Side-chain changes in a minibinder designed against the sigma factor SigS

The target was the RNA polymerase sigma factor SigS from Bacteroidota, possibly a single domain of it, with this sequence: MHIMESEILLKLSKGDKIAFKLIFDTYYKSLSLFIQKFILNAEQSEDIAQEVFIKIWEKRILFANSCALKAYLYQAAKNRALNVIEHEAVKKRYQDRILHVEKTEDFFYQHFIEQETNRLILQTVDKLPPRAKEVLYLNLEGHKNQEIADQLQISINTVKTHKASAYKFLKENLKDISLLIIAFFIHFNN

The starting binder, 65 residues long, had this sequence: STEEMLFLAQFALALLEMTLKEEIESEDPNPEYIEMLRELIEDAKKLVEKYKRKLAIEEAERRRQ

Predicted structure:
Amino acid sequence: MHIMESEILLKLSKGDKIAFKLIFDTYYKSLSLFIQKFILNAEQSEDIAQEVFIKIWEKRILFANSCALKAYLYQAAKNRALNVIEHEAVKKRYQDRILHVEKTEDFFYQHFIEQETNRLILQTVDKLPPRAKEVLYLNLEGHKNQEIADQLQISINTVKTHKASAYKFLKENLKDISLLIIAFFIHFNN
Amino acid sequence: STEEMLFLAQFALALLEMTLKEEIESEDPNPEYIEMLRELIEDAKKLVEKYKRKLAIEEAERRRQ
Repeated sequence: MHIMESEILLKLSKGDKIAFKLIFDTYYKSLSLFIQKFILNAEQSEDIAQEVFIKIWEKRILFANSCALKAYLYQAAKNRALNVIEHEAVKKRYQDRILHVEKTEDFFYQHFIEQETNRLILQTVDKLPPRAKEVLYLNLEGHKNQEIADQLQISINTVKTHKASAYKFLKENLKDISLLIIAFFIHFNN
Repeated sequence: STEEMLFLAQFALALLEMTLKEEIESEDPNPEYIEMLRELIEDAKKLVEKYKRKLAIEEAERRRQ
């Protein structure tokens, strides 16, 4: 049930300042830390993260769900971080390889991750014990740990324990690409 | 492609390391969750090495052709 999430994403696409602030407050710090893995300069990484959010505001992008929004944020941040590396006189050979991989990954993240997440995880989730299954379904719907805890009336620590059990099971039953999908879900819905 | 899979594995590794750091630094770290994250990190590292080796083999074969 993504009614509130869908409404916030729709409002974002229509230029709603409150929706924008909520999305910014939710993701800005994580995005900045992610960029810092490439740039190793905190101030510059924060500037790049801000530019990504300005772009979302300007383009009025409608995201199908929070996973699509998160994928866009991190891909745009990576693109801008690579531009900074290019400006700092990265050699032509390095630049050409990075840009080629980047374009293929944009398509891969937006289309493949959403499709593979639904198909592979749902097939495996049905095999989980009932409580762990409930936790993971809510996680797949984009709910954070606190929201899951509130809805199921359990502690956040119990939610984390169920997620650990569920992800360990998924890890053992899924292929290399599924590990990458699991990493996305773990980070973005933590 | 092998290059694409290598990049994706490195990306996943970075995300997992960030999540582990966040959990360790939280007010109530969950030991089972931390253990799971550490296991996934090791798997991601193995996947990175797998695709690095595969890429090196593919590059060597291209040079021989």

The site on the target was mostly helical. It brought together hydrophobic residues such as Leu33, Phe34, Leu179, Leu180, Ala183, Phe184 and Ile186, the polar rings of Tyr74, Tyr167 and His187, and several lysines, including Lys70, Lys160, Lys168 and Lys171. The binder consisted of two helices joined by a loop.

None of these binders was made or assayed, so all structures and outcomes are computed predictions. Each variant was built from the best design so far, called the reference, and compared with it. Mutations always refer to the binder. The first reference was the starting design, which could not be placed reliably on the target.

1. The mutations L8I and N30D were predicted to make the binder bind worse. L8I moved a side-chain branch closer to the backbone in the first helix, and N30D put a negative charge in the loop. Neither the variant nor the reference had a dependable pose, so no particular contact could account for the decline. The starting design remained the reference.

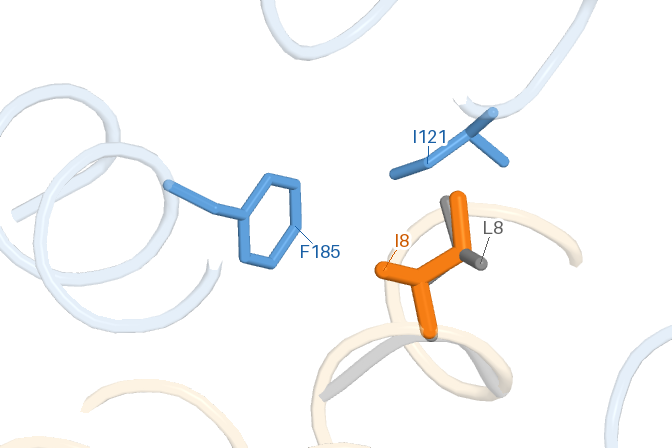
Close-up of L8I, with the old side chain in gray, the new one in orange, and target residues Ile121 and Phe185 in blue. Each close-up shows one of several predicted models, with close polar atoms joined by dashes; some don't hold up in repeat predictions, and the text doesn't count them.

2. The binder with L8I and E22A was a comparable hit to the reference in the prediction. Besides the isoleucine, it had a small, helix-friendly alanine in place of a glutamate later in the first helix. Its placement was still uncertain. The contrast with variant 1 hinted that N30D had been the costly change there, although E22A might instead have offset a penalty from L8I. Neither mutation was kept.

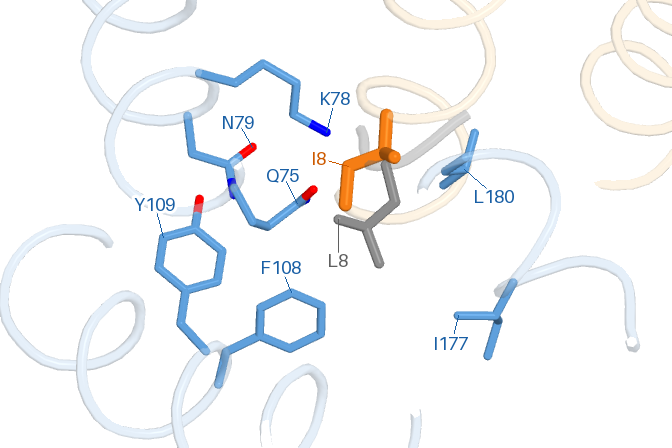
L8I shown with target residues including Gln75, Lys78, Phe108, Tyr109, Ile177 and Leu180.

3. For the F7I and N30S variant, the predicted affinity declined. An aromatic ring in the first helix gave way to a smaller branched side chain, and the loop asparagine became a shorter serine. With no trustworthy model of the complex, the loss could not be traced to either position, and the reference stood.

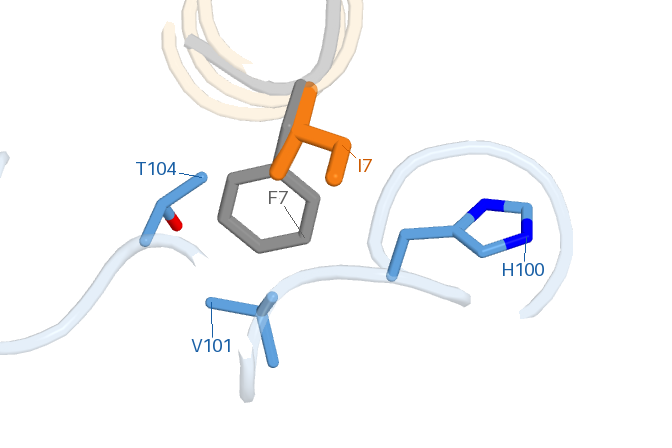
F7I shown with target residues His100, Val101 and Thr104.

4. Versus the reference, the variant with L15V and N30D was modelled to bind worse. Valine offers less hydrophobic surface than leucine and is less suited to a helix, which may have mattered in the binder's first helix. The loop mutation could equally have been responsible, however, and the interface was too uncertain to decide between them. Both were discarded.

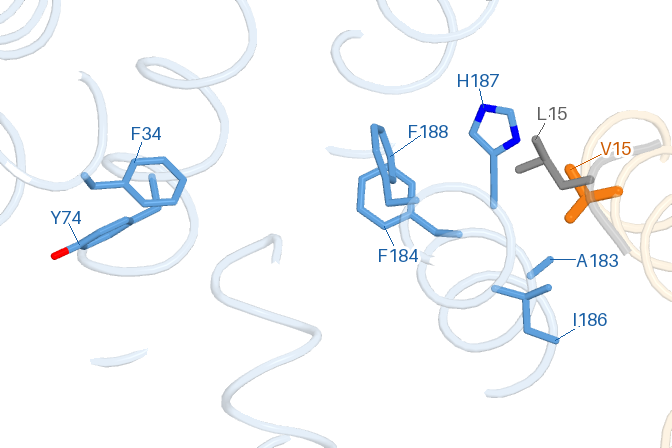
L15V among target residues including Phe34, Tyr74, Phe184 and His187.

5. Together, T19H and N30S seemed to diminish the computed affinity. A bulkier imidazole ring replaced a threonine in the first helix, and the loop again received a serine. There were no reliable contacts to interpret. Every variant that altered the binder's Asn30 had fared worse, suggesting that asparagine suited the loop, but each had also carried a second mutation. The reference was unchanged.

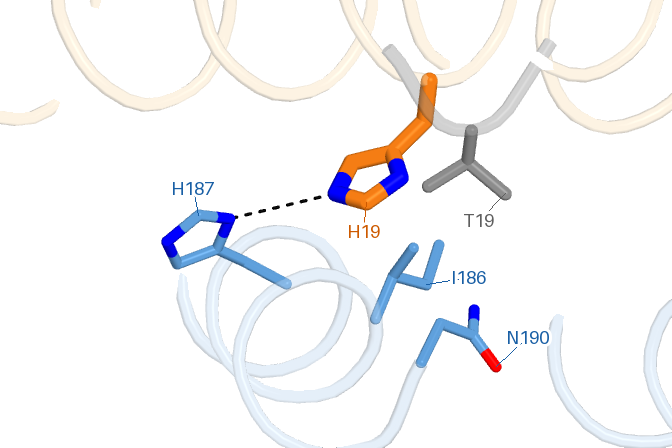
T19H shown with target residues Ile186, His187 and Asn190.

6. F7N and L40I made the binder bind about the same, according to the prediction. The first traded a hydrophobic ring for a polar amide, and the second reshaped a side chain in the second helix without enlarging it. The binder still had no well-defined position, so the result said little about what either site needed. The starting design was retained.

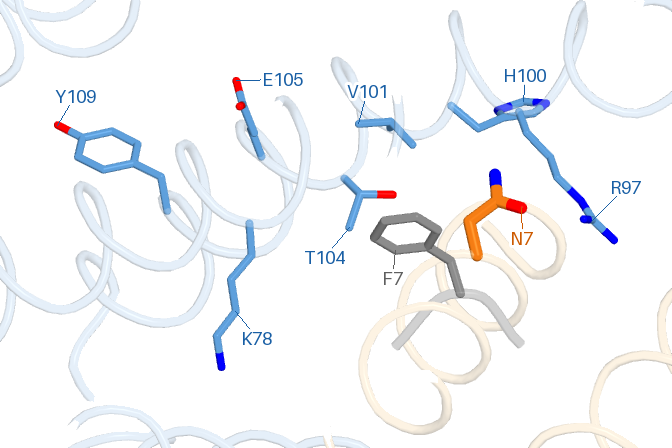
F7N shown with target residues including Lys78, Arg97, His100, Thr104 and Tyr109.

7. The binder with A9E and F11D was predicted to be a far stronger hit than the reference. A credible pose now emerged, with both mutated residues of the first helix reaching the target. The binder's Asp11 lay against target Lys70, formed a salt bridge with it, and made a hydrogen bond to target Tyr74. A carboxylate can pair with both an ammonium group and a hydroxyl in a way that phenylalanine cannot. The binder's Glu9 merely grazed target Leu179. The contacts therefore pointed to F11D as the likelier cause, although it was not tested alone. Both mutations entered the new reference.

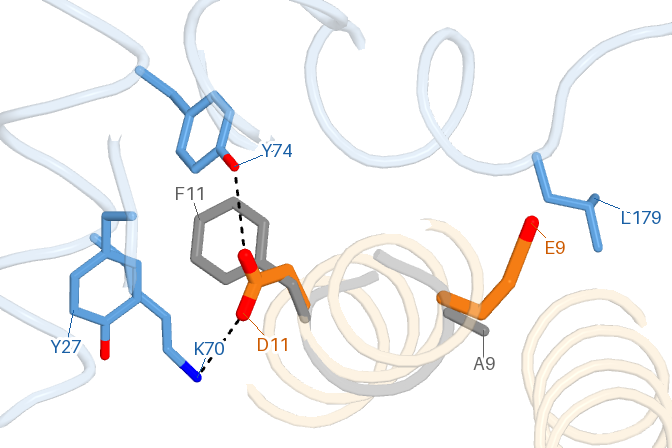
F11D and A9E shown with target residues Tyr27, Lys70, Tyr74 and Leu179.

8. For the E39K and D43N variant, the computed affinity fell sharply. In the reference, Glu39 and Asp43 of the binder's second helix had formed salt bridges with target Lys168 and Lys171, respectively. The mutations reversed the first charge and neutralized the second, and the binder could no longer be placed with confidence. A lysine facing this positive patch was plausibly repelled, though the share of each mutation was unknown. Variant 7 stayed as the reference.

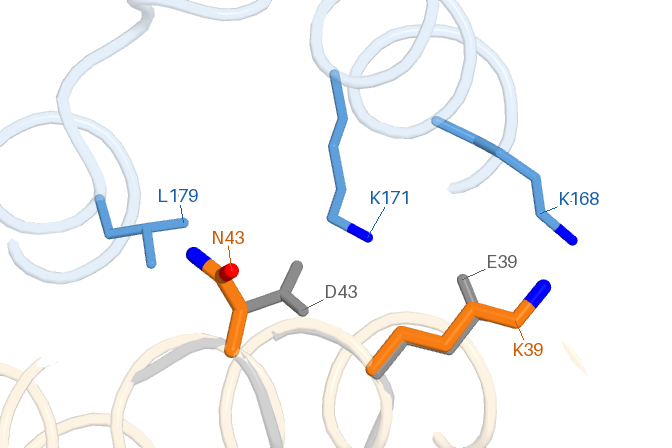
D43N and E39K shown with target residues Lys168, Lys171 and Leu179.

9. Against the reference, the variant with E9A and L16I was predicted to bind far better. At binder position 9, a glutamate that had only brushed target Leu179 reverted to alanine, which nestled against target Leu180. The binder's Leu16 had rested on target Ala183, and Ile16 kept that contact while also reaching Ile186. Elsewhere, binder Met5 gained target Asp176 and Ile177, and binder Leu8 gained target Phe184. In exchange, binder Met18 left target His187, and binder Thr19 and Leu37 left target Ile186. Removing a charge beside the target's leucines and refitting position 16 could both have helped. Glu9 was evidently not required for a defined pose, which strengthened the case for the binder's Asp11. This variant became the reference, differing from the start by F11D and L16I.

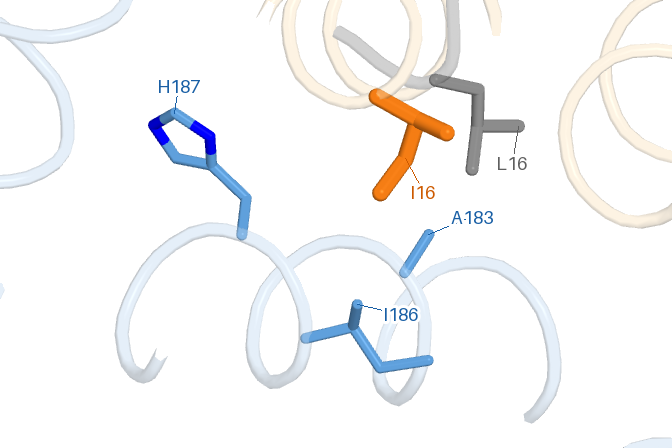
L16I shown with target residues Ala183, Ile186 and His187.

10. F7I with L8P appeared to reduce the modelled affinity. The binder's Phe7 had made only glancing contact with target Ser30, but its Leu8 had sat among target Leu33, Phe34 and Phe184. In the variant the pose shifted, leaving Ile7 just touching target His100 and Thr104, and Pro8 against target Phe107 and Phe108. Packing was lost between binder Met5, Ala9 and Asp11 and target Asp176, Leu180 and Lys70, respectively. Proline lacks the backbone amide hydrogen that a helix relies on, so it may have distorted the first helix as well as removing a well-placed leucine. Neither change was carried forward.

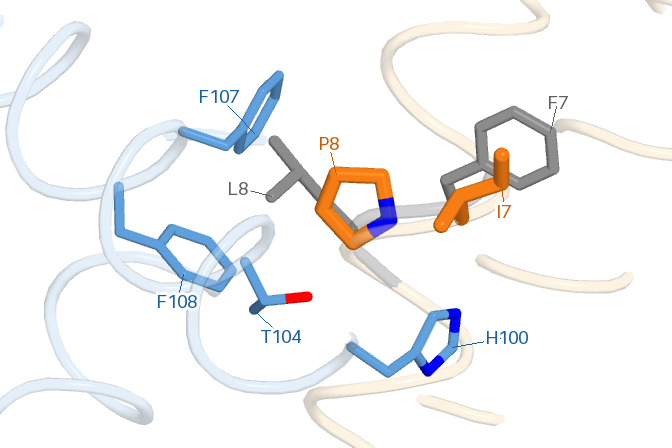
L8P and F7I shown with target residues His100, Thr104, Phe107 and Phe108.

11. L8Y and E39D were predicted to make the binder bind far worse. It adopted a different pose, in which its Tyr8 found no consistent partner to replace target Leu33, Phe34 and Phe184. The binder's Glu39 had only skimmed target Tyr167, Lys168 and Lys171 in the reference, whereas Asp39 leaned on Tyr167 and formed a salt bridge with Lys171. That local gain did not rescue the design. A reasonable inference was that tyrosine was too large or too polar for the space that leucine had filled, although E39D could have contributed. Variant 9 remained the reference.

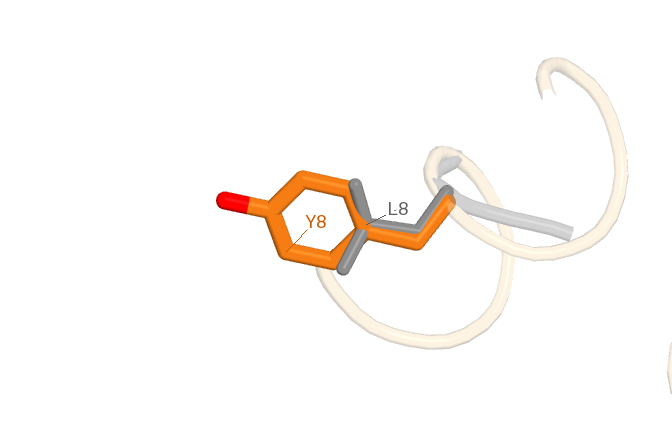
Close-up of L8Y, with no target residue near enough to be drawn.

12. The binder with L40W and D43S was a stronger predicted hit than the reference. Its Leu40 had contacted target Tyr167, Leu179 and Ala183. Trp40 kept those partners, extended to target Lys171, Leu174, Ile182 and Ile186, and made a hydrogen bond to the backbone of Tyr167. An indole suits such a place because it combines a broad nonpolar face with a hydrogen-bond donor. The binder's Ser43 still touched target Leu179 but gave up the aspartate's hydrogen bond to Tyr167 and salt bridge with Lys171. Farther away, binder Met18 regained target His187, binder Tyr33 hydrogen-bonded to target Lys163, binder Met36 exchanged target Lys163 and Ile186 for Lys168, and binder Met5 lost target Asp176. The wider packing probably outweighed the lost polar bonds, and the small serine may have made room for the ring. The pair was adopted together in the new reference.

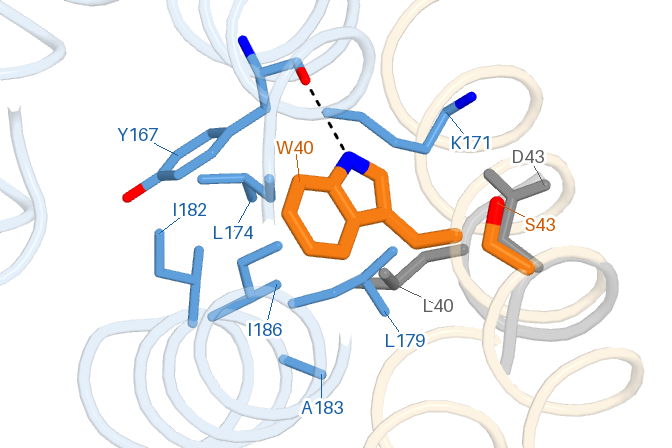
L40W and D43S shown with target residues Tyr167, Lys171, Leu174, Leu179, Ile182, Ala183 and Ile186.

13. For the L15N and L37W variant, the expected affinity declined steeply. The binder's Leu15 had lain against target Lys70, Ala71, Phe184 and His187, with a backbone hydrogen bond to the histidine. Asn15 touched and hydrogen-bonded only to His187. In the binder's second helix, Trp37 pressed on target Tyr167 and Ile186, where leucine had scarcely reached Ile186. The pose shifted, and binder Ser43 gained a hydrogen bond to target Lys171, but binder Glu4 lost target Lys29, and binder Met5 and Leu8 lost target Leu33. Either the polar residue at position 15 or the added bulk at position 37 may have unseated the first helix. The reference was kept.

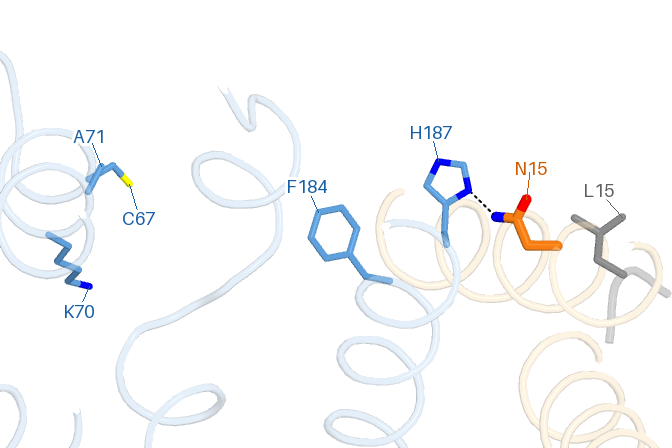
L15N shown with target residues Cys67, Lys70, Ala71, Phe184 and His187.

14. Compared with the reference, the variant with A12M and T19I was computed to bind much worse. The binder's Met12 touched target Leu180 and Phe184, just as alanine had. Its Ile19, lacking the threonine hydroxyl, lost the hydrogen bond to target His187 and also the contact with target Asn190. The binder moved, and although its Glu39 gained a salt bridge with target Lys171, its Leu8 came away from Leu180 and Phe184 and its Ala9 from Leu180. Methionine may have acted as a wedge where alanine allowed close approach, but that effect could not be separated from the missing hydrogen bond. Both mutations were dropped.

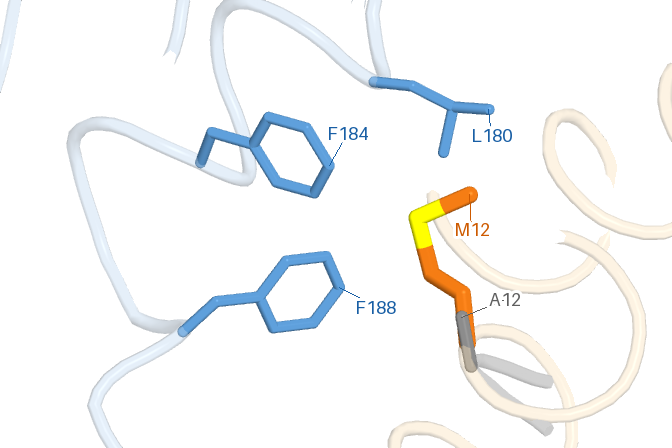
A12M shown with target residues Leu180, Phe184 and Phe188.

15. A9F and I16W seemed to weaken the predicted affinity greatly. Neither larger side chain found a new partner: the binder's Phe9 met target Leu180 as alanine had, and its Trp16 kept target Ala183 but lost Ile186. In the shifted pose, binder Glu4 separated from target Lys29, and binder Met5 and Leu8 from target Leu33. The likely explanation was that this face of the first helix had too little room for one or both rings. The reference did not change.

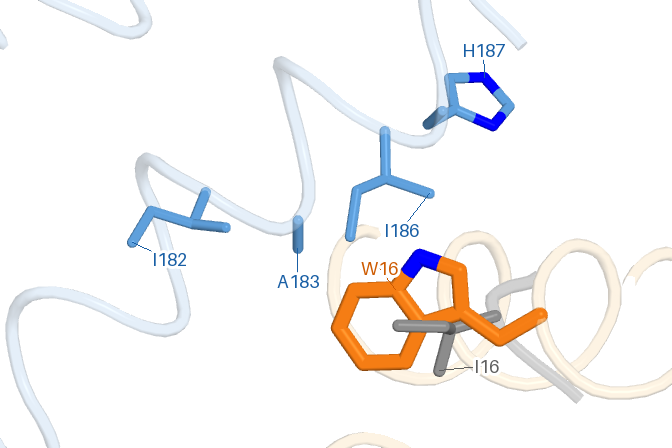
I16W shown with target residues Ile182, Ala183, Ile186 and His187.

16. L15Q and W40D made the binder bind far worse in the prediction. Glutamine replaced the leucine that had spanned target Lys70, Ala71, Phe184 and His187, while a short, charged aspartate replaced the tryptophan lodged among target Tyr167, Leu174, Leu179 and their neighbors. No reliable pose remained. Stripping hydrophobic packing from both helices at once was the probable cause, though the cost of each mutation was unresolved. Neither was retained.

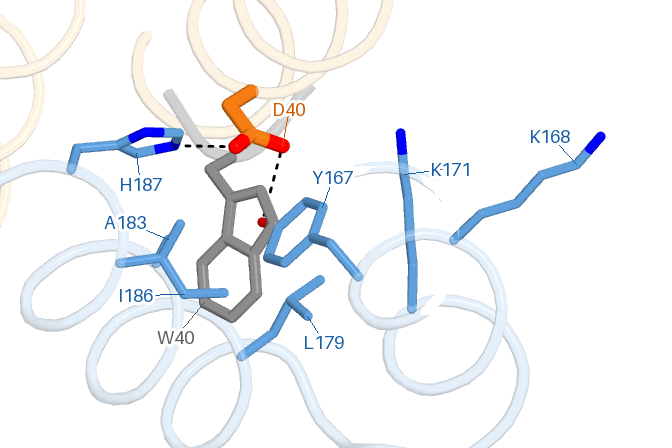
W40D shown with target residues including Tyr167, Lys171, Leu179, Ala183 and Ile186.

The best design overall was variant 12, which differed from the start by F11D, L16I, L40W and D43S. It had a confidently modelled interface and was predicted to bind far better than the starting design.

Its sequence was: STEEMLFLAQDALALIEMTLKEEIESEDPNPEYIEMLREWIESAKKLVEKYKRKLAIEEAERRRQ

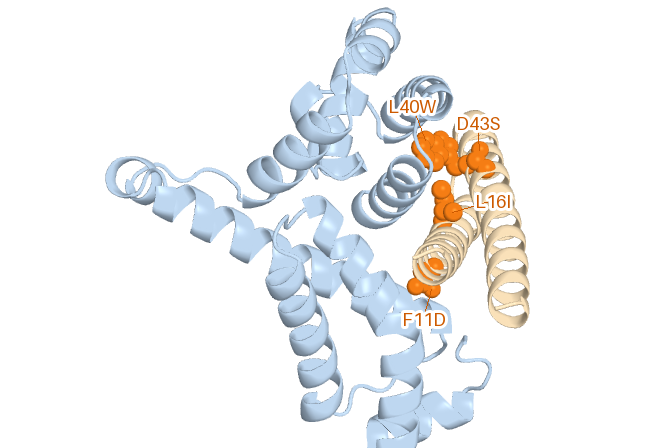
The whole final complex, with the target in pale blue, the binder in pale orange, and side chains that differ from the start as orange spheres.

On the binder's first helix, the predictions favored a closely fitted nonpolar face with an acid at position 11, where aspartate engaged target Lys70, Tyr74 and Ser30. Medium aliphatic side chains suited binder positions 8, 15 and 16, which together covered target Leu33, Phe34, Ala183, Phe184, Ile186 and His187. Small alanines suited binder positions 9 and 12 beside target Leu180, and the binder's Thr19 supplied a hydrogen bond to His187. In the loop, the binder's Asn30 hydrogen-bonded to target Asn157 and Thr161.

On the second helix, the predictions favored tryptophan at position 40, accompanied by serine at 43, to fill the surface between target Tyr167 and Ile186, along with an acid at 39 facing target Lys168. They disfavored designs with proline or tyrosine at binder position 8, bulky residues at 9, 12 or 16, polar replacements at 15 or 40, or a positive charge at 39. Because every variant carried a pair of mutations, these preferences for single positions remained inferences from the modelled contacts.